The target is an acyltransferase from Bacillota.

Target sequence: MKVGDGFTCMGGCNFGSEPYLITFEKNVRLSGNVTFVTHDGGTWAFRDMSEYADVIKYGKIHVGERTFIGCNVTVMPGVKIGKRCVIGAGSVVTKDIPDETVVAGVPARPLMTTQKYADVCLASQKPYDKERYMADKRNYLLEFLVD

Starting minibinder sequence: GSEMEKLFEKLKKVMKKEGFDPRRWKVELVDDIIEVRYLGEAIPFVNVMKTAKEVREFLELIQQ

The two are predicted to dock like this:
């Protein structure tokens, strides 16, 4: 598996039987339980037949710089995900994703650009105390996010 | 206006062609604002498009 600087992931990620077919560029972040599929296991259904015994079907996966992949996402063989993408939790990625795109769904489809998503997030941000957040995140968040 | 109405009809056709599941994706035109919602989560993701330029950019994005 080729992994750029600053790559992080949470637990439960599955890189499959051919992790050397996967490339993560710099600063890619995975949430939990992300699955990468590099092999079409469906060939099992017919590889016992002599005519098809030697059929193989694999695909490389590439994830561009600074992309975030949400939890419980599945990425299918041969997919190239661009740079600075946001992949919504629970998505199944079956097609290439252009740079700077937010996607969601099964199958994953574009919702907006990453820039528009950033602007929406900024516009809806509740004001907060940066000093307290930086100094004591745990206690501040418990106070800031009231039930 | 009629430009946003024409873009709305085109957007619906293109989203269907590009495989957006209508059970999970809703597209609405209200007061010349087009909203695209993904309904697969408890809090829907929403793309609000107030100008024809925004709609044309989204159309280009989803047809790549």
């Amino acid at each position: 598996m080729k992994v750029g600087d600053g790559f992080t992931c949470m637990g439960g990620c599955n890189f499959g039987s051919e992790p050397y077919l996967i490339t993560f560029e710099k600063n890619v972040r995975l949430s939990g339980n992300v699955t990468f599929v590099t092999h079409d296991g469906g060939t099992w259904a017919f590889r016992d037949m002599s005519e098809y015994a030697d059929v193989i079907k694999y695909g490389k996966i590439h994830v561009g710089e600074r992309t975030f992949i949400g939890c419980n996402v599945t990425v299918m063989p041969g997919v190239k995900i661009g740079k600075r993408c946001v992949i919504g939790a629970g998505s199944v990625v079956t097609k290439d994703i252009p740079d700077e795109t937010v996607v969601a769904g099964v199958p994953a489809r574009p919702l907006m650009t990453t820039q528009k998503y950033a602007d929406v997030c900024l516009a809806s941000q509740k004001p907060y105390d940066k000093e307290r957040y930086m100094a004591d995140k745990r206690n501040y968040l418990l106070e800031f996010l009231v039930d | 206006g009629s430009e946003m109405e024409k873009l709305f009809e085109k957007l619906k056709k293109v989203m269907k062609k590009e495989g957006f599941d209508p059970r999970r994706w809703k597209v609405e035109l209200v007061d010349d604002i087009i909203e695209v919602r993904y309904l697969g989560e408890a809090i829907p993701f929403v793309n609000v498009m107030k100008t024809a330029k925004e709609v044309r950019e989204f159309l280009e994005l989803i047809q790549q």

Every structure and outcome here is a model's prediction, and none has been tested experimentally.

## Step 1: F20W/N47F

With F20W/N47F, would the binder hold the target more firmly?

Prediction: No, less firmly. In the starting binder, loop residue F20 rests against target R109. N47, in the third strand, touches target L111, M112 and K116, and hydrogen bonds to K116 and the L111 backbone. The variant cannot be placed reliably on the target, and this step cannot separate the two changes. The starting design stays.

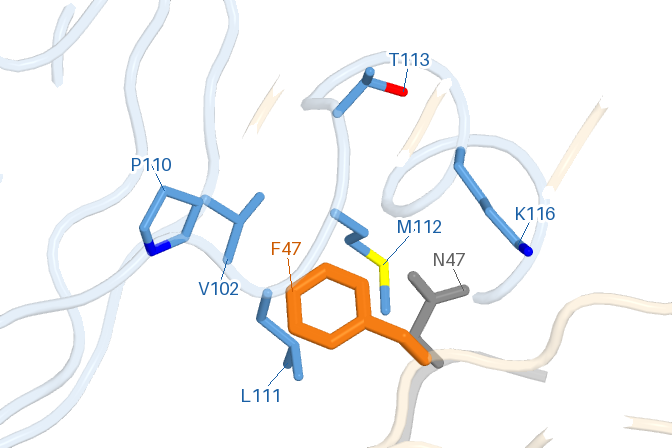
N47F laid onto the earlier design's pose, with the old side chain gray, the new one orange and target residues, including L111, M112 and K116, blue. Only one of the repeated predictions is pictured each time, with dashes for its possible hydrogen bonds; the description keeps to bonds found in a majority of the models.

## Step 2: R24Q

Is R24Q expected to strengthen, weaken or preserve binding?

Prediction: It strengthens binding greatly. Arginine in this binder loop has no lasting partner on the target, whereas glutamine hydrogen bonds to the backbone of target V106. Binder F45 also picks up a contact with target A104. The shorter, neutral amide probably suits this stretch of backbone better. R24Q is carried forward.

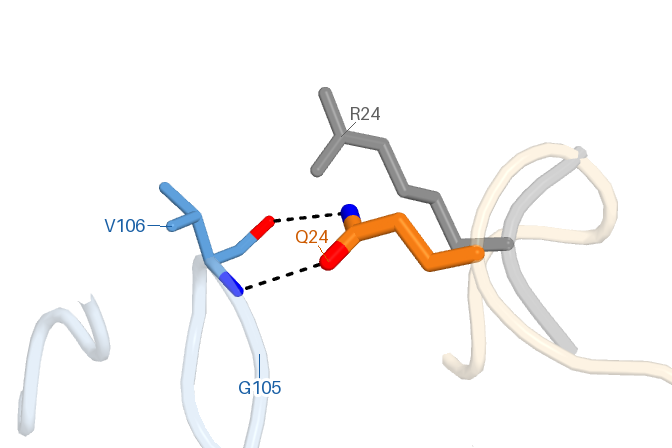
R24Q beside target G105 and V106.

## Step 3: Y38W

Does Y38W compromise binding relative to the best design so far?

Prediction: Yes, it does. Both tyrosine and tryptophan reach from the binder's second strand to target A104 and G105. The larger ring may fit less comfortably, though the contacts alone don't explain the loss. Y38 stays.

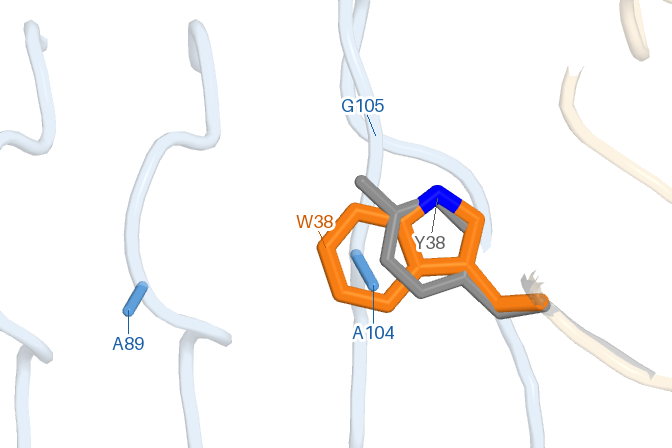
Y38W with target A89, A104 and G105.

## Step 4: V48W

Does V48W raise, lower or preserve predicted binding?

Prediction: It preserves it. This residue in the binder's third strand hydrogen bonds to target K116 through its backbone, which tryptophan can do as well as valine. Binder E41 gains a hydrogen bond to the backbone of target A89, without clear benefit. The change is not kept.

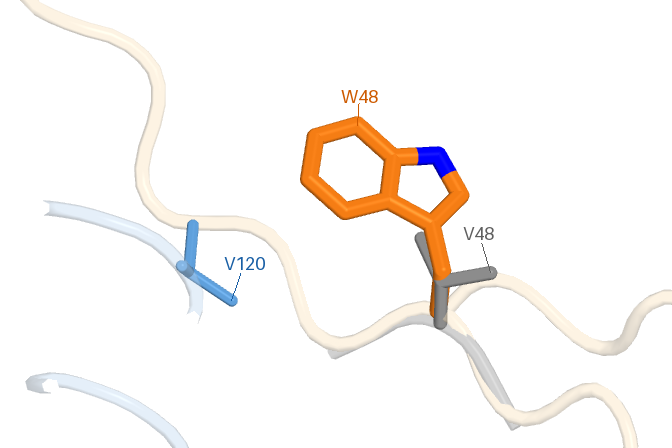
V48W near target V120.

## Step 5: R56K

Would the binder grip more tightly with R56K?

Prediction: No, about as tightly as before. The swap keeps a positive charge in the binder's second helix, where neither side chain makes a consistent contact with the target. R56 stays.

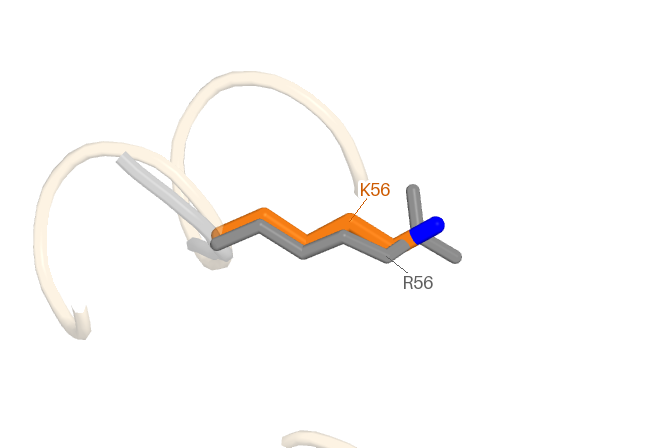
R56K, with no target residue close enough to be drawn.

## Step 6: F20Y

What is the best estimate for F20Y: stronger, weaker or unchanged binding?

Prediction: Stronger. In the best design so far, binder F20 lies against target R109 and P110. Tyrosine keeps both contacts and adds a hydrogen bond to the P110 backbone. The gain likely comes from its hydroxyl, which supplies a polar link without giving up the ring's packing. F20Y joins R24Q.

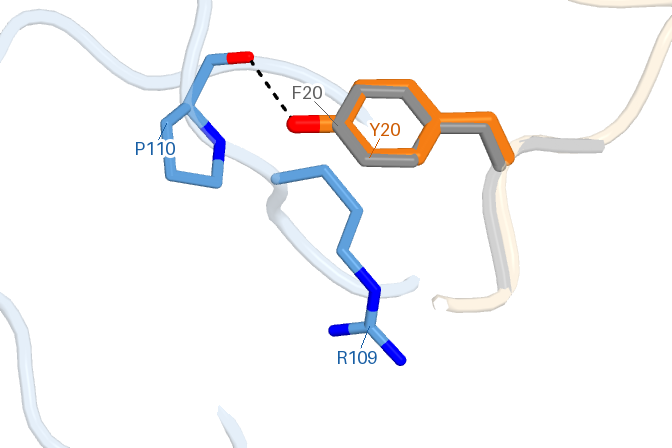
F20Y beside target R109 and P110.

## Step 7: E18K

Does E18K cost the best design so far any predicted binding?

Prediction: No, the two are about level. This residue in the binder's first helix hydrogen bonds to target R109 through its backbone, which may be why reversing its charge matters little. Binder W25 gains a contact with target A104, but the change is not kept.

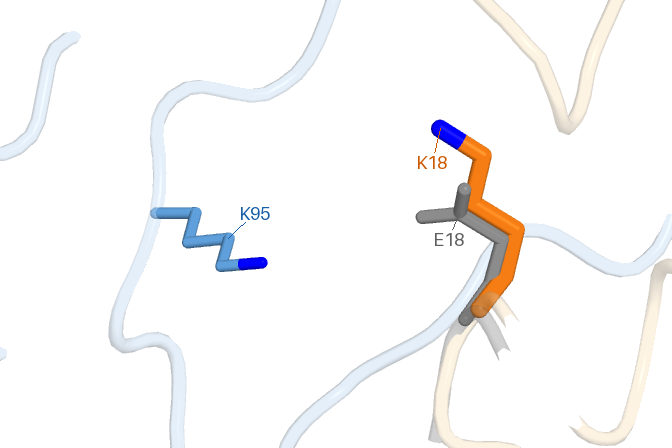
E18K near target K95.

## Step 8: N47F

Does N47F alone raise, lower or preserve binding?

Prediction: It lowers it sharply. Phenylalanine still touches target L111, M112 and K116, but its ring cannot replace asparagine's hydrogen bonds to K116 and the L111 backbone. Binder V48 also loses its backbone bond to target K116, while binder W25 and L61 lose touch with target R109 and T101, respectively. The small amide appears to anchor the surrounding interface, and N47 stays.

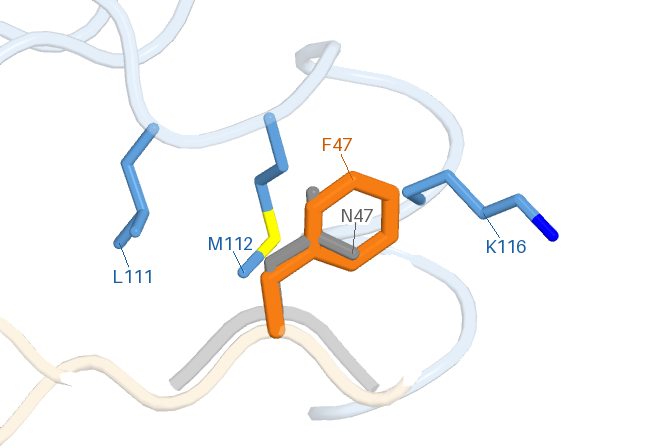
N47F with target L111, M112 and K116.

## Step 9: Y20D

Would Y20D give the binder a firmer hold?

Prediction: No, a far weaker one. Tyrosine in this binder loop covers target R109 and P110 and bonds to the P110 backbone. With aspartate, no dependable bound arrangement emerges. A negative charge might look attractive near an arginine, but it apparently cannot stand in for the ring's surface and reach. Y20 stays.

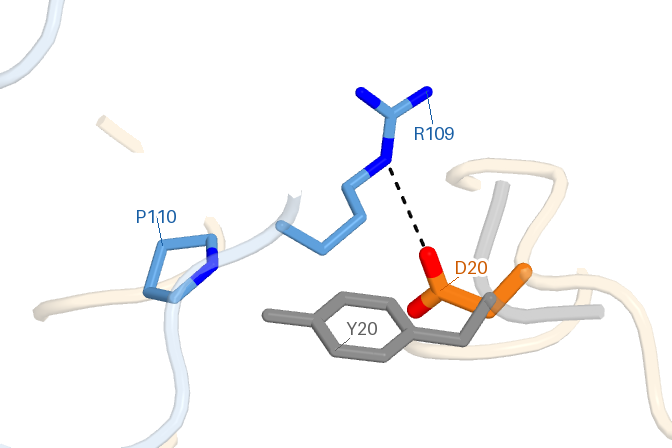
Y20D with target R109 and P110.

## Step 10: E41Q

Should we expect E41Q to strengthen, weaken or preserve binding?

Prediction: It preserves it. Glutamate in this binder loop only grazes target A89, and glutamine has no persistent contact, so there seems little to lose by removing the charge. Binder W25 gains a contact with target A104 to no clear advantage. E41 stays.

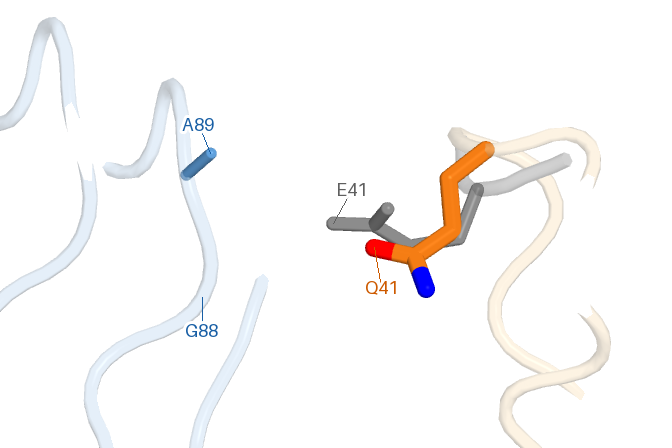
E41Q near target G88 and A89.

## Step 11: F58M

Does F58M compromise binding compared with the best design so far?

Prediction: Yes, severely. F58 extends from the binder's second helix onto target L111, and the methionine variant has no reliable placement on the target. Methionine is also hydrophobic, but its slender, flexible chain may support this patch poorly. F58 stays.

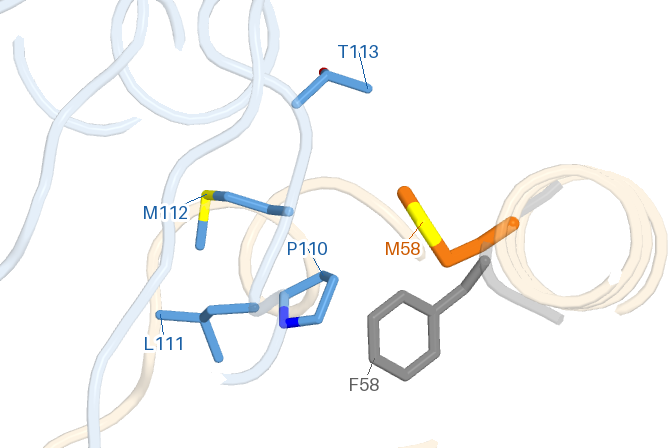
F58M laid onto the earlier design's pose, with target P110, L111, M112 and T113.

## Step 12: F58L

Does predicted binding rise, fall or hold with F58L?

Prediction: It holds. Leucine keeps the contact with target L111, so an aromatic ring seems unnecessary, and its branched shape may fill the space better than methionine. Binder W25 trades target R109 for A104, while binder V36 and E57 gain contacts with target L111 and T113, respectively. With no net gain, F58 stays.

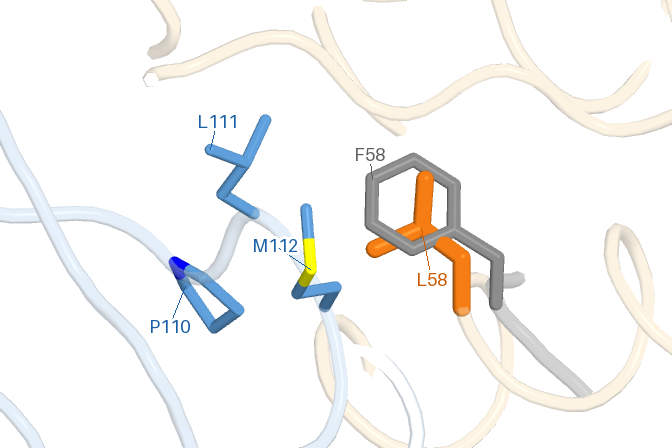
F58L beside target P110, L111 and M112.

## Step 13: Y38F/V46P

Would a binder carrying Y38F/V46P hold on more firmly?

Prediction: Yes, more firmly. Without its hydroxyl, the ring at binder position 38 still lies on target A104 and G105. In the loop at binder position 46, valine brushes target L111 and M112, while proline brushes only M112.

The larger shifts are nearby. Binder A42 gains contacts with target G88 and A89, binder I43 meets target G88, and binder F45 leaves target V102, A104 and L111. Proline restricts the backbone and may reshape this loop, but neither change is tried alone, so neither gets sole credit. Both are carried forward.

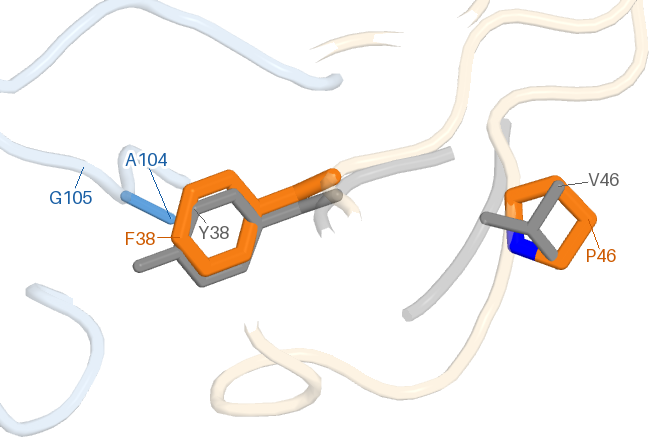
Y38F/V46P with target A104 and G105.

## Step 14: F58Y

Is F58Y estimated to strengthen, weaken or preserve binding?

Prediction: It preserves it. Tyrosine keeps phenylalanine's packing against target L111 and adds a hydrogen bond to the backbone of target P110. Binder E18 also forms a salt bridge with target K95. These additions bring no clear gain, perhaps because polar groups must give up water to pair. F58 stays.

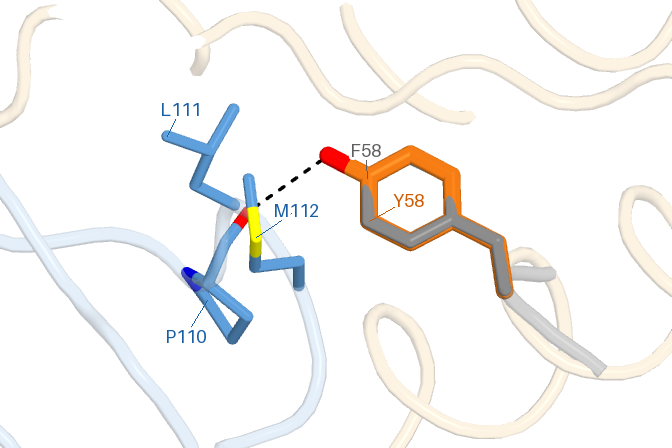
F58Y beside target P110, L111 and M112.

## Step 15: Q24M/R37K

Does Q24M/R37K weaken binding relative to the best design so far?

Prediction: Yes, it weakens it. Methionine lacks glutamine's amide, and the binder loop loses its hydrogen bond to the backbone of target V106. At position 37, in the binder's second strand, arginine and lysine both just skim target L111. The lost bond is the likelier cause, though the changes are not separated. Neither is kept.

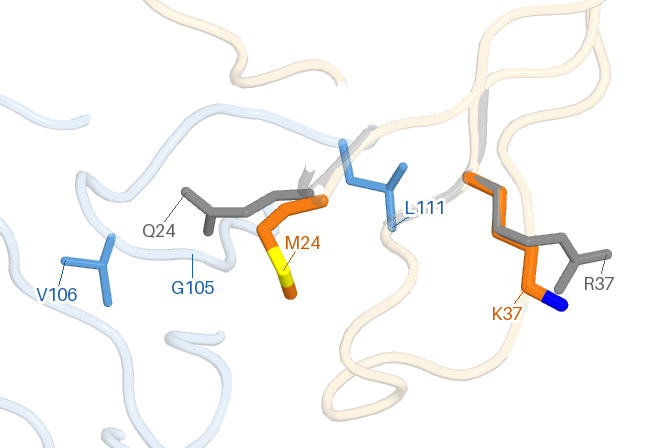
Q24M/R37K with target G105, V106 and L111.

## Step 16: F38K/A42S

Does F38K/A42S raise, lower or preserve binding?

Prediction: It lowers it. Lysine at binder position 38 still touches target A104 and G105, and serine at 42 still touches target G88 and A89. Binder F45 gains target C121, and binder L61 trades target P98 for M112. More polar side chains may suit these small, nonpolar residues poorly, but the contacts don't show which change is responsible. Neither is kept.

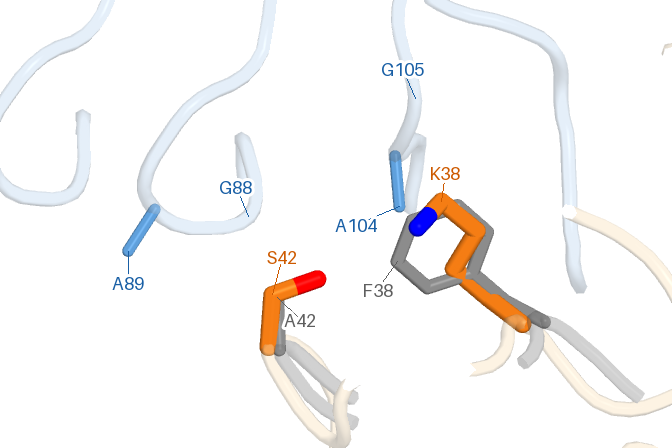
F38K/A42S with target G88, A89, A104 and G105.

## What this target wants

The best design overall carries F20Y/R24Q/Y38F/V46P. It has a confidently modelled interface and is predicted to bind far better than the start.

Final sequence: GSEMEKLFEKLKKVMKKEGYDPRQWKVELVDDIIEVRFLGEAIPFPNVMKTAKEVREFLELIQQ

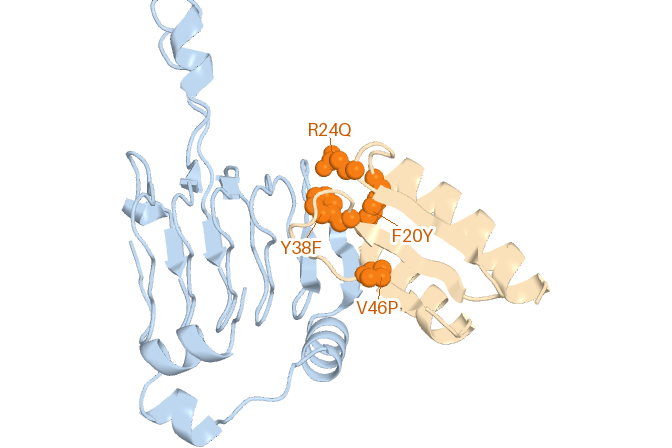
The final complex, with the target pale blue, the binder pale orange and side chains that differ from the start as orange spheres.

The predictions favor side chains that hydrogen bond to the target's backbone: binder Q24 to target V106, binder Y20 to target P110, and binder N47 to target L111. That means amides at 24 and 47 and a hydroxyl-bearing ring at 20. An extra bond is no guarantee, as F58Y shows.

Around those bonds, they favor well-fitted hydrophobic packing. Binder position 58 accepts phenylalanine, tyrosine or leucine against target L111. A single six-membered ring at binder position 38 suits target A104 and G105, with the best result coming from F38 paired with P46. The swaps tried at binder positions 18, 41, 48 and 56 make little difference.

The predictions argue most strongly against aspartate at binder position 20, phenylalanine at 47 and methionine at 58. They also disfavor tryptophan at 38 and the pairs F20W/N47F, Q24M/R37K and F38K/A42S.